# Editing a nanobody against an acyltransferase domain protein

The nanobody covers a patch formed by neighbouring helices and their adjoining loops on its target, a phospholipid/glycerol acyltransferase domain-containing protein from Planctomycetota. This surface is rich in alanine and also carries a valine, an arginine and a lysine.

Target sequence: MNAPRRAWYALLQQVARVLFVVVFGIRVYHRHRLPRRGGVLVVANHQSYLDPILAAVGMPRPYHPMARESLFRFAPFRWLIRSLYAFPVRRGRADVAAVREAMRRLKAGAVVLMFPEGTRTRDGSIRPLHGGPVAIAVRAAVPLVPMVIDGAFEAWPRTRPLPRPHTIRVACGRPVSAAQAAAGDPDDVMAGLRQQMLDLQAELRRMGAGAV

Starting nanobody (VHH): QVQLQESGGGLVQAGGSLRLSCAASERISNIFVMGWFRQGPGKEREFAAAIFPDVDTTYYADSVKGRFTISRDNDKNTVYLQMNSLKPDDTAVYYCAAVLNPYYTALFSRNYYDYWGQGTQVTVSS

Folding the sequences together gives this model.
């Protein structure tokens, strides 16, 4: 990736960081847990339309979002999200091309983000996670890192046309190595990741309550 | 549909080496995972090694790590298992296995694999 493109990403990341601190009081926790080098598959809960930006603010490195193919139909927006490393995935079916592209980017040392719940939450909770991310991480020989986004549901629930101010907290969990993931049952690995995410969410919520 | 044929088994003294081959009836770059399992006398089939032929990613059971090496030759449609520093406990029938499902992995489970070879006997004498 070339230096001007990284500078562009860093600029937009900083703009988003400042804006989200001002509007949402964003707080980021445990960002050091994300490996600084090499491919990483980040798995995050999905609370809102804000989540791709929240994840970007929460990470020490650029990441490559998997975005719905429909978002690439509007040329100005397509240009913007491609400039930020986005790549398309077809919703509602096995997308071999998207998986192959994610694999290529992971093998090249990129951070790729997935939302294994399959859809945004309806109540702010973390749903049972699908095992698909384990398959990708094992095949690419990269670690899995859980990430929790909390407060974004309250800031922009599916029932509102625009977001509103609400404190948002983002935290990284502990990495699961590719070897650990390969040795385990994929459903058990994802359940363990989900449990980490639940524990983190509880931690983040205690911080909010304790700030009375 | 894929047919798998193992070869290279035999009798070897402890500390010796063997190389097993598994020839596939189609291009192995189109196979999602190829693996080796082994079944000792009176035991269940257990995982030994696996490879993702398209990306050359490999995994090993703890019991063979550092001694066994899985590799592939896409031109010959063949996966190899190089077995070094063999022990009497390695005595087993070795099975080549494959799965074509690209999105579902449980590499260490024999139930994950759809296609199996007939097996080749490896005997390690003390």
């Amino acid at each position: 990736m070339n230096a001007p493109r990284r500078a562009w990403y860093a600029l937009l990341q900083q703009v988003a960081r400042v804006l989200f601190v001002v509007v949402f009081g964003i707080r980021v926790y445990h960002r050091h847990r994300l490996p600084r080098r090499g491919g990483v598959l980040v798995v995050a809960n999905h609370q809102s339309y804000l989540d791709p930006i929240l994840a970007a603010v929460g990470m020490p490195r650029p990441y490559h979002p998997m975005a719905r193919e429909s978002l690439f139909r509007f040329a100005p927006f397509r240009w913007l999200i491609r400039s930020l490393y986005a790549f398309p995935v077809r919703r509602g079916r096995a997308d071999v091309a998207a998986v192959r592209e994610a694999m290529r980017r992971l093998k090249a040392g990129a951070v790729v983000l997935m939302f294994p719940e399959g859809t945004r939450t309806r109540d702010g909770s973390i749903r049972p996670l699908h095992g698909g991310p384990v398959a990708i991480a094992v095949r690419a020989a990269v670690p899995l890192v859980p990430m929790v986004i909390d407060g974004a549901f309250e800031a922009w629930p599916r029932t509102r046309p625009l977001p509103r101010p609400h404190t948002i907290r983002v935290a990284c969990g502990r990495p699961v190595s590719a070897a650990q993931a390969a040795a385990g049952d994929p459903d058990d690995v994802m359940a363990g990741l989900r449990q980490q995410m639940l524990d983190l969410q509880a931690e983040l919520r205690r911080m909010g309550a304790g700030a009375v | 549909q894929v047919q798998l044929q193992e070869s290279g088994g035999g009798l070897v003294q402890a500390g010796g080496s063997l190389r097993l081959s598994c020839a596939a009836s189609e291009r192995i770059s189109n196979i999602f995972v190829m693996g080796w399992f082994r079944q000792g006398p009176g035991k269940e089939r257990e995982f030994a090694a696996a490879i993702f032929p398209d990306v050359d990613t490999t995994y090993y059971a703890d019991s063979v790590k550092g001694r066994f090496t899985i590799s592939r030759d896409n031109d010959k449609n063949t996966v190899y298992l190089q077995m070094n520093s063999l022990k009497p406990d390695d005595t087993a029938v070795y099975y080549c296995a494959a799965v074509l499902n690209p999105y579902y992995t449980a590499l260490f489970s024999r139930n994950y694999y759809d296609y199996w070879g007939q097996g080749t006997q490896v005997t390690v004498s003390s």

Residues are numbered sequentially along each chain, not by an antibody scheme. All structures and binding effects here are model predictions, and experiments could show something different. Each mutant is built on and compared with the current lead, the best design so far, which at first is the starting nanobody.

## D54K and Y59S

What happens when the binder's CDR2 takes a charge reversal, D54K, together with a smaller side chain, Y59S?

Result: The calculation strongly disfavors the pair. In the current lead, D54 forms a salt bridge with target R139, while Y59 hydrogen-bonds to the backbone of target V138 and rests against V138, A178, A179 and A182. The mutant cannot be placed reliably. Lysine may repel the arginine and serine may leave a gap, but the two effects cannot be separated.

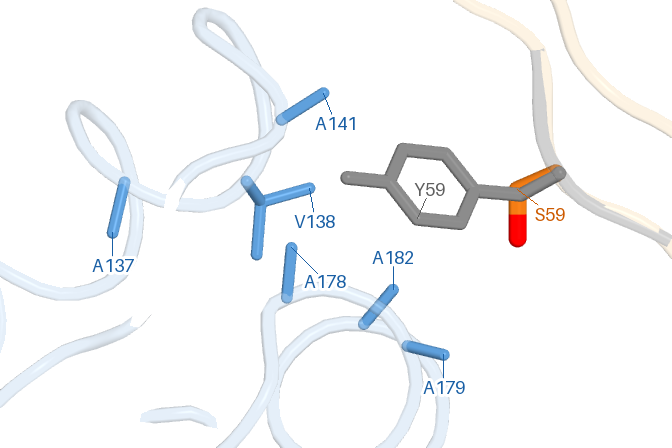
Y59S is laid onto the earlier design's pose, with the old side chain gray, the new one orange and target residues, including V138, A178, A179 and A182, blue. Only one of the repeated predictions is pictured each time, with dashes for its possible hydrogen bonds; the text follows the consensus of the predictions, so the two can differ.

## F52I

How does the binder fare with F52I, which trades an aromatic ring in CDR2 for a branched aliphatic group?

Result: This edit is disfavored, so F52 stays. Its ring lies against target V138 and R139, whereas the mutant has no dependable binding geometry. Both residues are hydrophobic, which suggests that the ring's size or flat shape also matters.

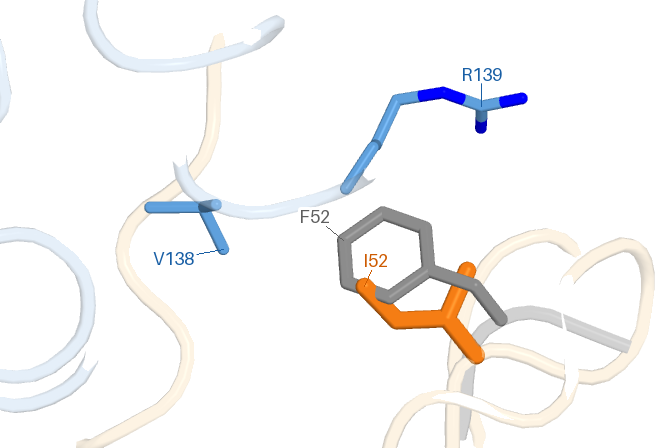
F52I is shown beside target V138 and R139.

## Y104S

What follows from Y104S, which replaces a large CDR3 residue with a small polar one?

Result: The calculation favors the mutant, and it becomes the current lead. Y104 makes no persistent contact with the target, but S104 sits against target P186. A smaller side chain may let this part of CDR3 settle closer to the surface.

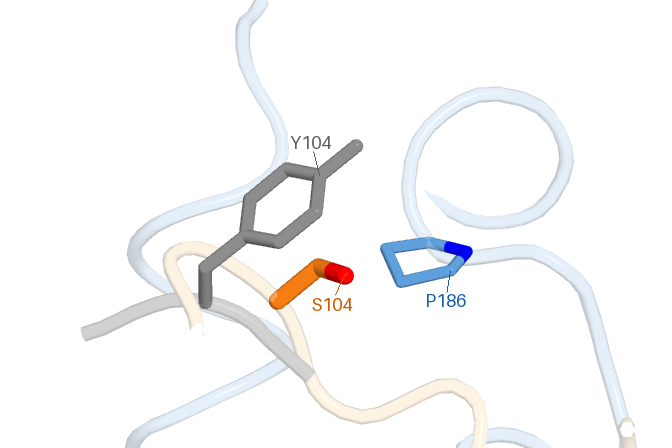
Y104S is shown with target P186.

## A106S

What does adding a hydroxyl to CDR3 through A106S do?

Result: The edit is favored and joins Y104S in the current lead. A106 rests against target P186. S106 instead hydrogen-bonds to the backbones of target A182 and A183, lies against G184, and uses its own backbone to hydrogen-bond with D185. Elsewhere, binder T105 loses contact with target A135, and binder L107 with target V138.

Carbonyls at the end of a helix often lack hydrogen-bond partners within it. A short hydroxyl side chain can supply one, and that gain plausibly outweighs the lost packing.

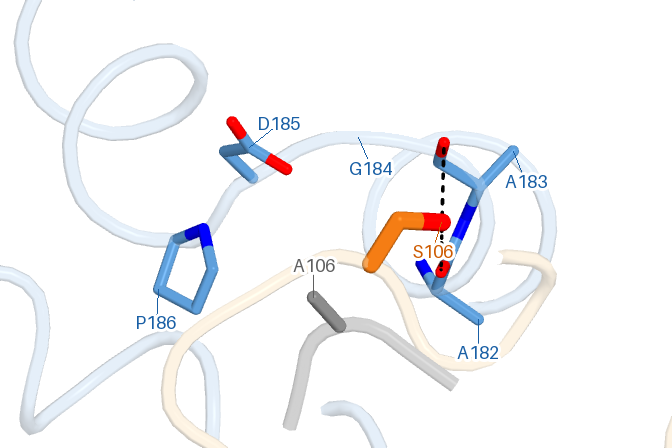
A106S is shown beside the target stretch from A182 to P186.

## F108H

How does F108H, which puts a smaller, more polar ring in CDR3, compare with the current lead?

Result: It is heavily disfavored by the calculation and is dropped. F108 covers target A182 and A183, and no reliable arrangement emerges for the mutant. Alanine methyl groups offer nothing to histidine's polar nitrogens, so a nonpolar ring probably suits them better.

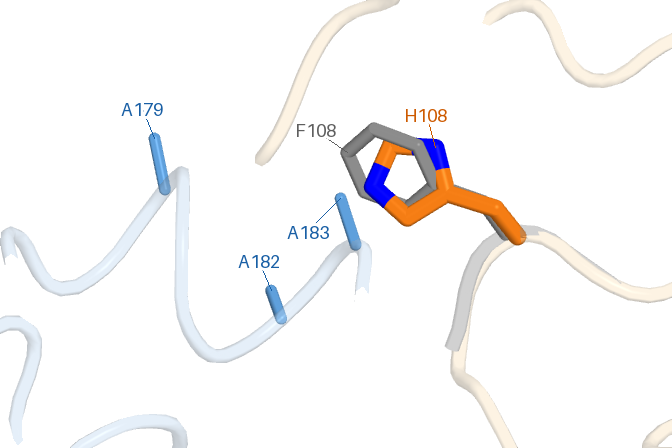
F108H is laid onto the earlier design's pose near target A179, A182 and A183.

## Y59W

What is the effect of enlarging a CDR2 aromatic residue with Y59W?

Result: The calculation disfavors this mutant by a wide margin. Y59 combines a hydrogen bond to the backbone of target V138 with packing against V138, A178, A179 and A182. The placement of W59 is uncertain, but tryptophan lacks the hydroxyl and may be too broad for the space between the helices. Y59 is retained.

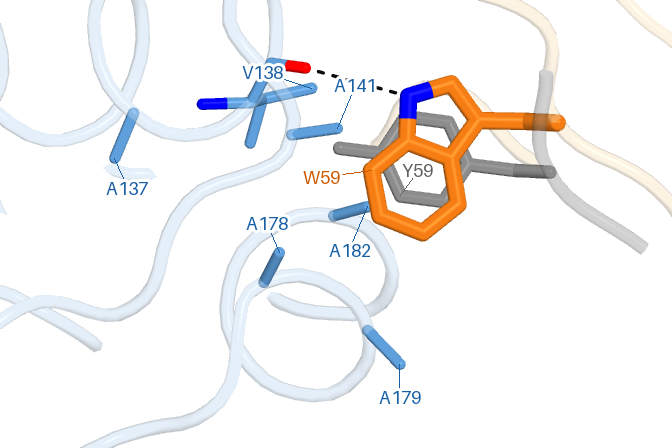
Y59W is shown among target A137, V138, A141, A178, A179 and A182.

## F32W and F108Y

What happens when two binder phenylalanines change together, through F32W in CDR1 and F108Y in CDR3?

Result: The pair is disfavored, and neither edit is kept. W32 lies against target R139 as F32 does, and Y108 covers target A182 and A183 as F108 does. These unchanged contacts do not explain the decline, and neither edit can be singled out.

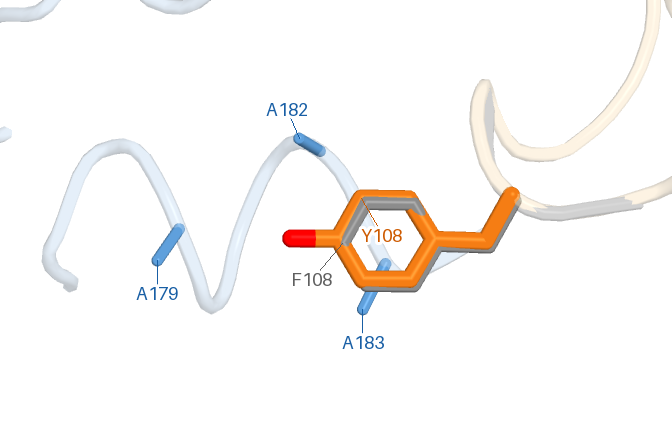
F108Y is shown with target A179, A182 and A183.

## S106Y

How does the design respond to S106Y, which moves a CDR3 hydroxyl to the end of a large ring?

Result: The calculation disfavors the edit, leaving the current lead in place. Y106 lies along target A183, G184, D185 and P186 but lacks the hydrogen bonds that S106 makes to A182, A183 and D185. Binder T105 gains contact with target A135 and V138. The added packing apparently does not repay the lost bonds.

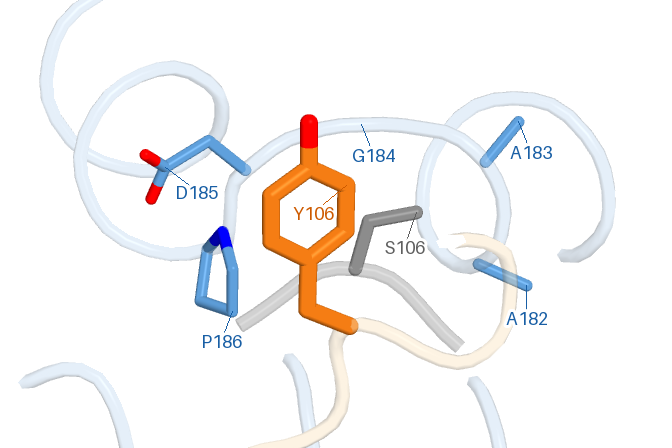
S106Y is shown beside target residues A182 through P186.

## T57E

What comes of T57E, which introduces a longer, negatively charged side chain into CDR2?

Result: This mutant is strongly disfavored and set aside. T57 hydrogen-bonds to target K107 and the backbone of R139, and it nestles against R139 and A141. The model finds no trustworthy pose with E57. Although glutamate could complement the nearby positive charges, it is probably too long for this niche, and its carboxylate cannot donate a hydrogen bond.

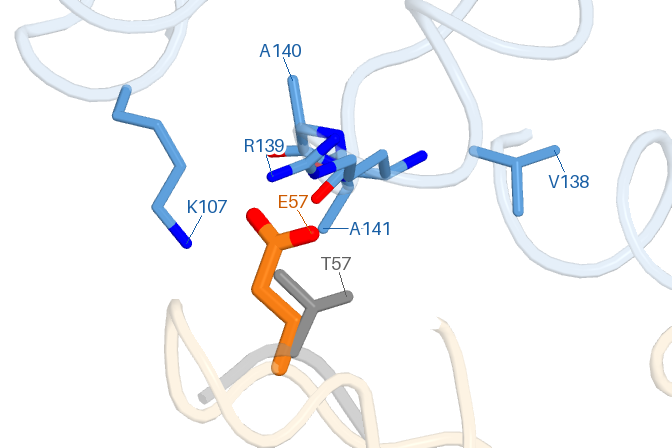
T57E is laid onto the earlier design's pose near target K107 and V138 through A141.

## F52R

How does a positive charge in CDR2, introduced by F52R, affect the design?

Result: The calculation sharply disfavors it, and F52 remains. Phenylalanine contacts target V138 and R139, while the mutant's position is unresolved. Arginine would bring charge next to a nonpolar valine and another arginine. Together with F52I, this suggests a preference for a flat, uncharged ring.

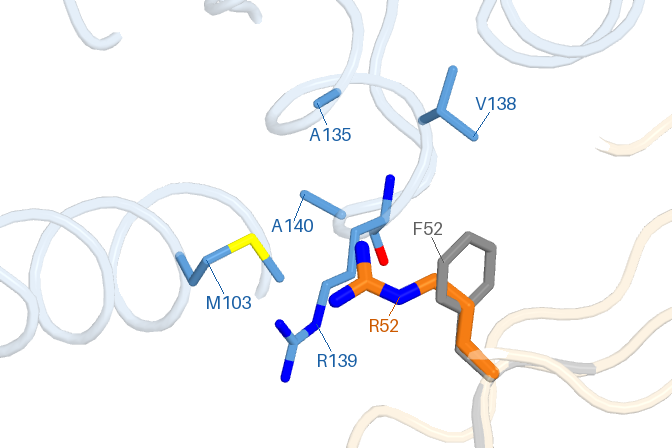
F52R is laid onto the earlier design's pose near target M103, A135, V138, R139 and A140.

## F32Y and T105V

What happens when F32Y adds a hydroxyl in CDR1 and T105V replaces one with a methyl group in CDR3?

Result: The pair is favored by the calculation, and both edits enter the current lead. Y32 keeps the contact that F32 makes with target R139. T105 hydrogen-bonds to target D185 in the preceding lead, whereas V105 only grazes D185 and P186. A hydrogen bond between the backbones of binder L107 and target A182 also disappears. The contacts do not account for the gain, and neither edit can take the credit alone.

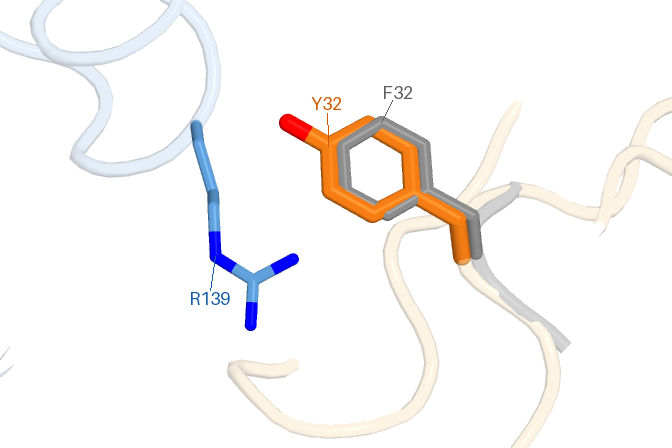
F32Y is shown next to target R139.

## S106A

What does returning CDR3 position 106 to alanine, through S106A, do in this background?

Result: The reversal is disfavored, so serine stays. The hydrogen bonds from S106 to target A182, A183 and D185 give way to glancing contact with G184 and P186, although binder V105 gains packing against target A135 and V138. This supports the inference that serine's hydrogen bonds are worth more than that packing.

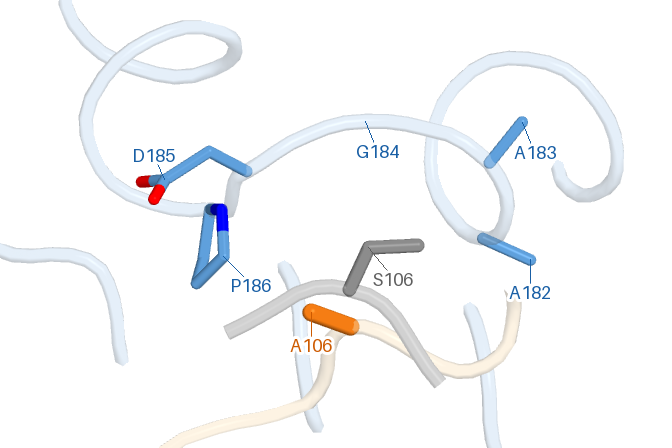
S106A is shown with target A182, A183, G184, D185 and P186.

## Y32L

How does Y32L, an aliphatic replacement for a CDR1 ring, compare?

Result: The calculation is about neutral on this edit, and the current lead keeps Y32. Tyrosine leans on target R139, while leucine has no lasting target contact. The backbone hydrogen bond between binder L107 and target A182 returns. Either the ring's contact contributes little or the regained bond offsets its loss.

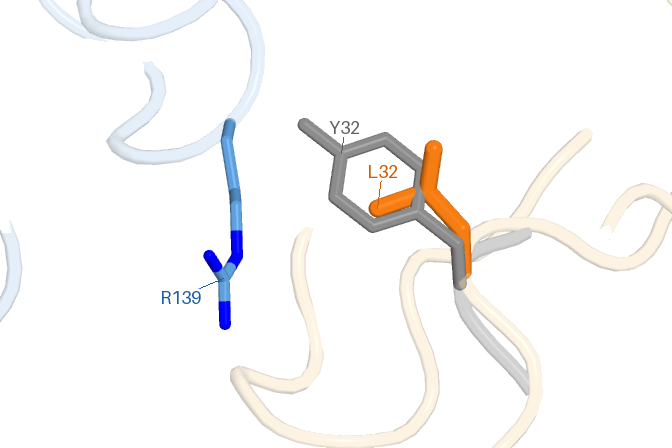
Y32L is shown beside target R139.

## V105T and S106D

What follows when V105T restores a CDR3 threonine and S106D places an acidic residue beside it?

Result: The combination is strongly disfavored and is not carried forward. In the current lead, V105 brushes target D185 and P186, and S106 hydrogen-bonds to A182, A183 and D185. The mutant has no reliable pose. Aspartate may be repelled by the backbone carbonyls and D185, though a contribution from V105T cannot be excluded.

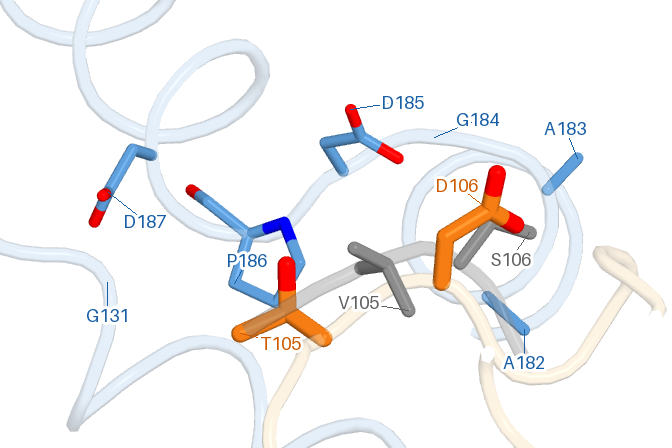
V105T and S106D are laid onto the earlier design's pose near target G131 and A182 through D187.

## F108G

What is the effect of F108G, which removes a CDR3 side chain entirely?

Result: The calculation heavily disfavors the mutant, and F108 is kept. The ring covers target A182 and A183, whereas glycine scarcely reaches A182. Binder S106 also loses its hydrogen bonds to those alanines and its contact with target G184, while binder V105 gains contact with target A135 and V138. F108 may therefore both supply packing and hold the loop where serine can bond.

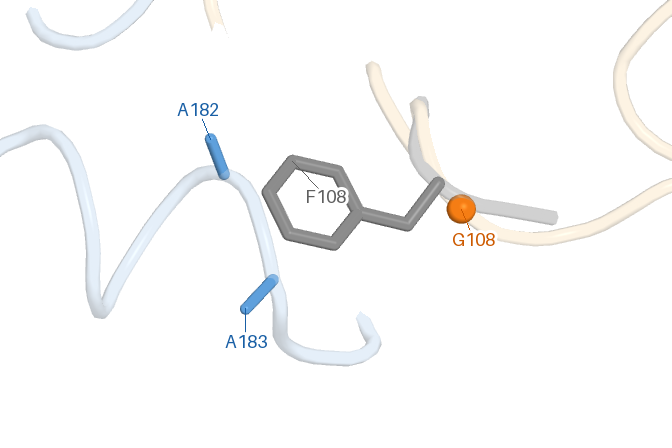
F108G is shown with target A182 and A183.

## The final design

The best design overall carries F32Y, Y104S, T105V and A106S. The calculation strongly favors it over the starting nanobody, and its interface is predicted with moderate confidence.

Final sequence: QVQLQESGGGLVQAGGSLRLSCAASERISNIYVMGWFRQGPGKEREFAAAIFPDVDTTYYADSVKGRFTISRDNDKNTVYLQMNSLKPDDTAVYYCAAVLNPYSVSLFSRNYYDYWGQGTQVTVSS

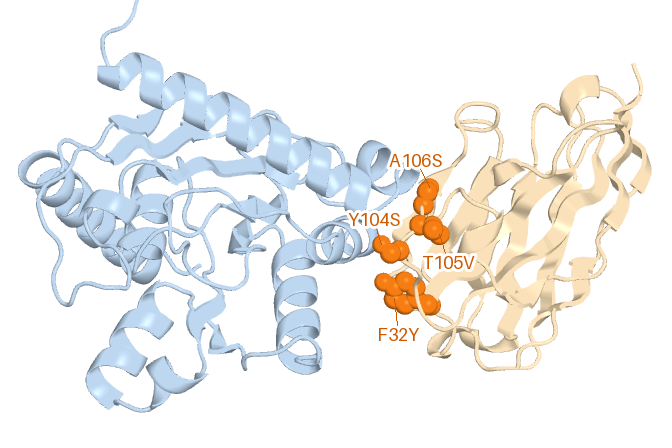
The final complex is shown with the target pale blue, the binder pale orange and the side chains that differ from the start as orange spheres.

## What this target wants from a binder

Around target V138 and R139, the predictions favor keeping the binder's CDR2 contacts: a flat nonpolar ring at 52, a short hydroxyl side chain at 57, and tyrosine at 59 for both packing and a hydrogen bond to the target backbone. D54 supplies a salt bridge, though its contribution is never isolated.

Around target A182 to P186, they favor serine over tyrosine at binder position 104, serine at 106 to bond with the helix end, and phenylalanine at 108 to cover the alanines. Y32 and V105 are favored as a pair, and position 32 also tolerates leucine.

The predictions argue against arginine or isoleucine at 52, glutamate at 57, tryptophan at 59, and histidine or glycine at 108. They also discourage trading the hydrogen bonds of S106 for more packing.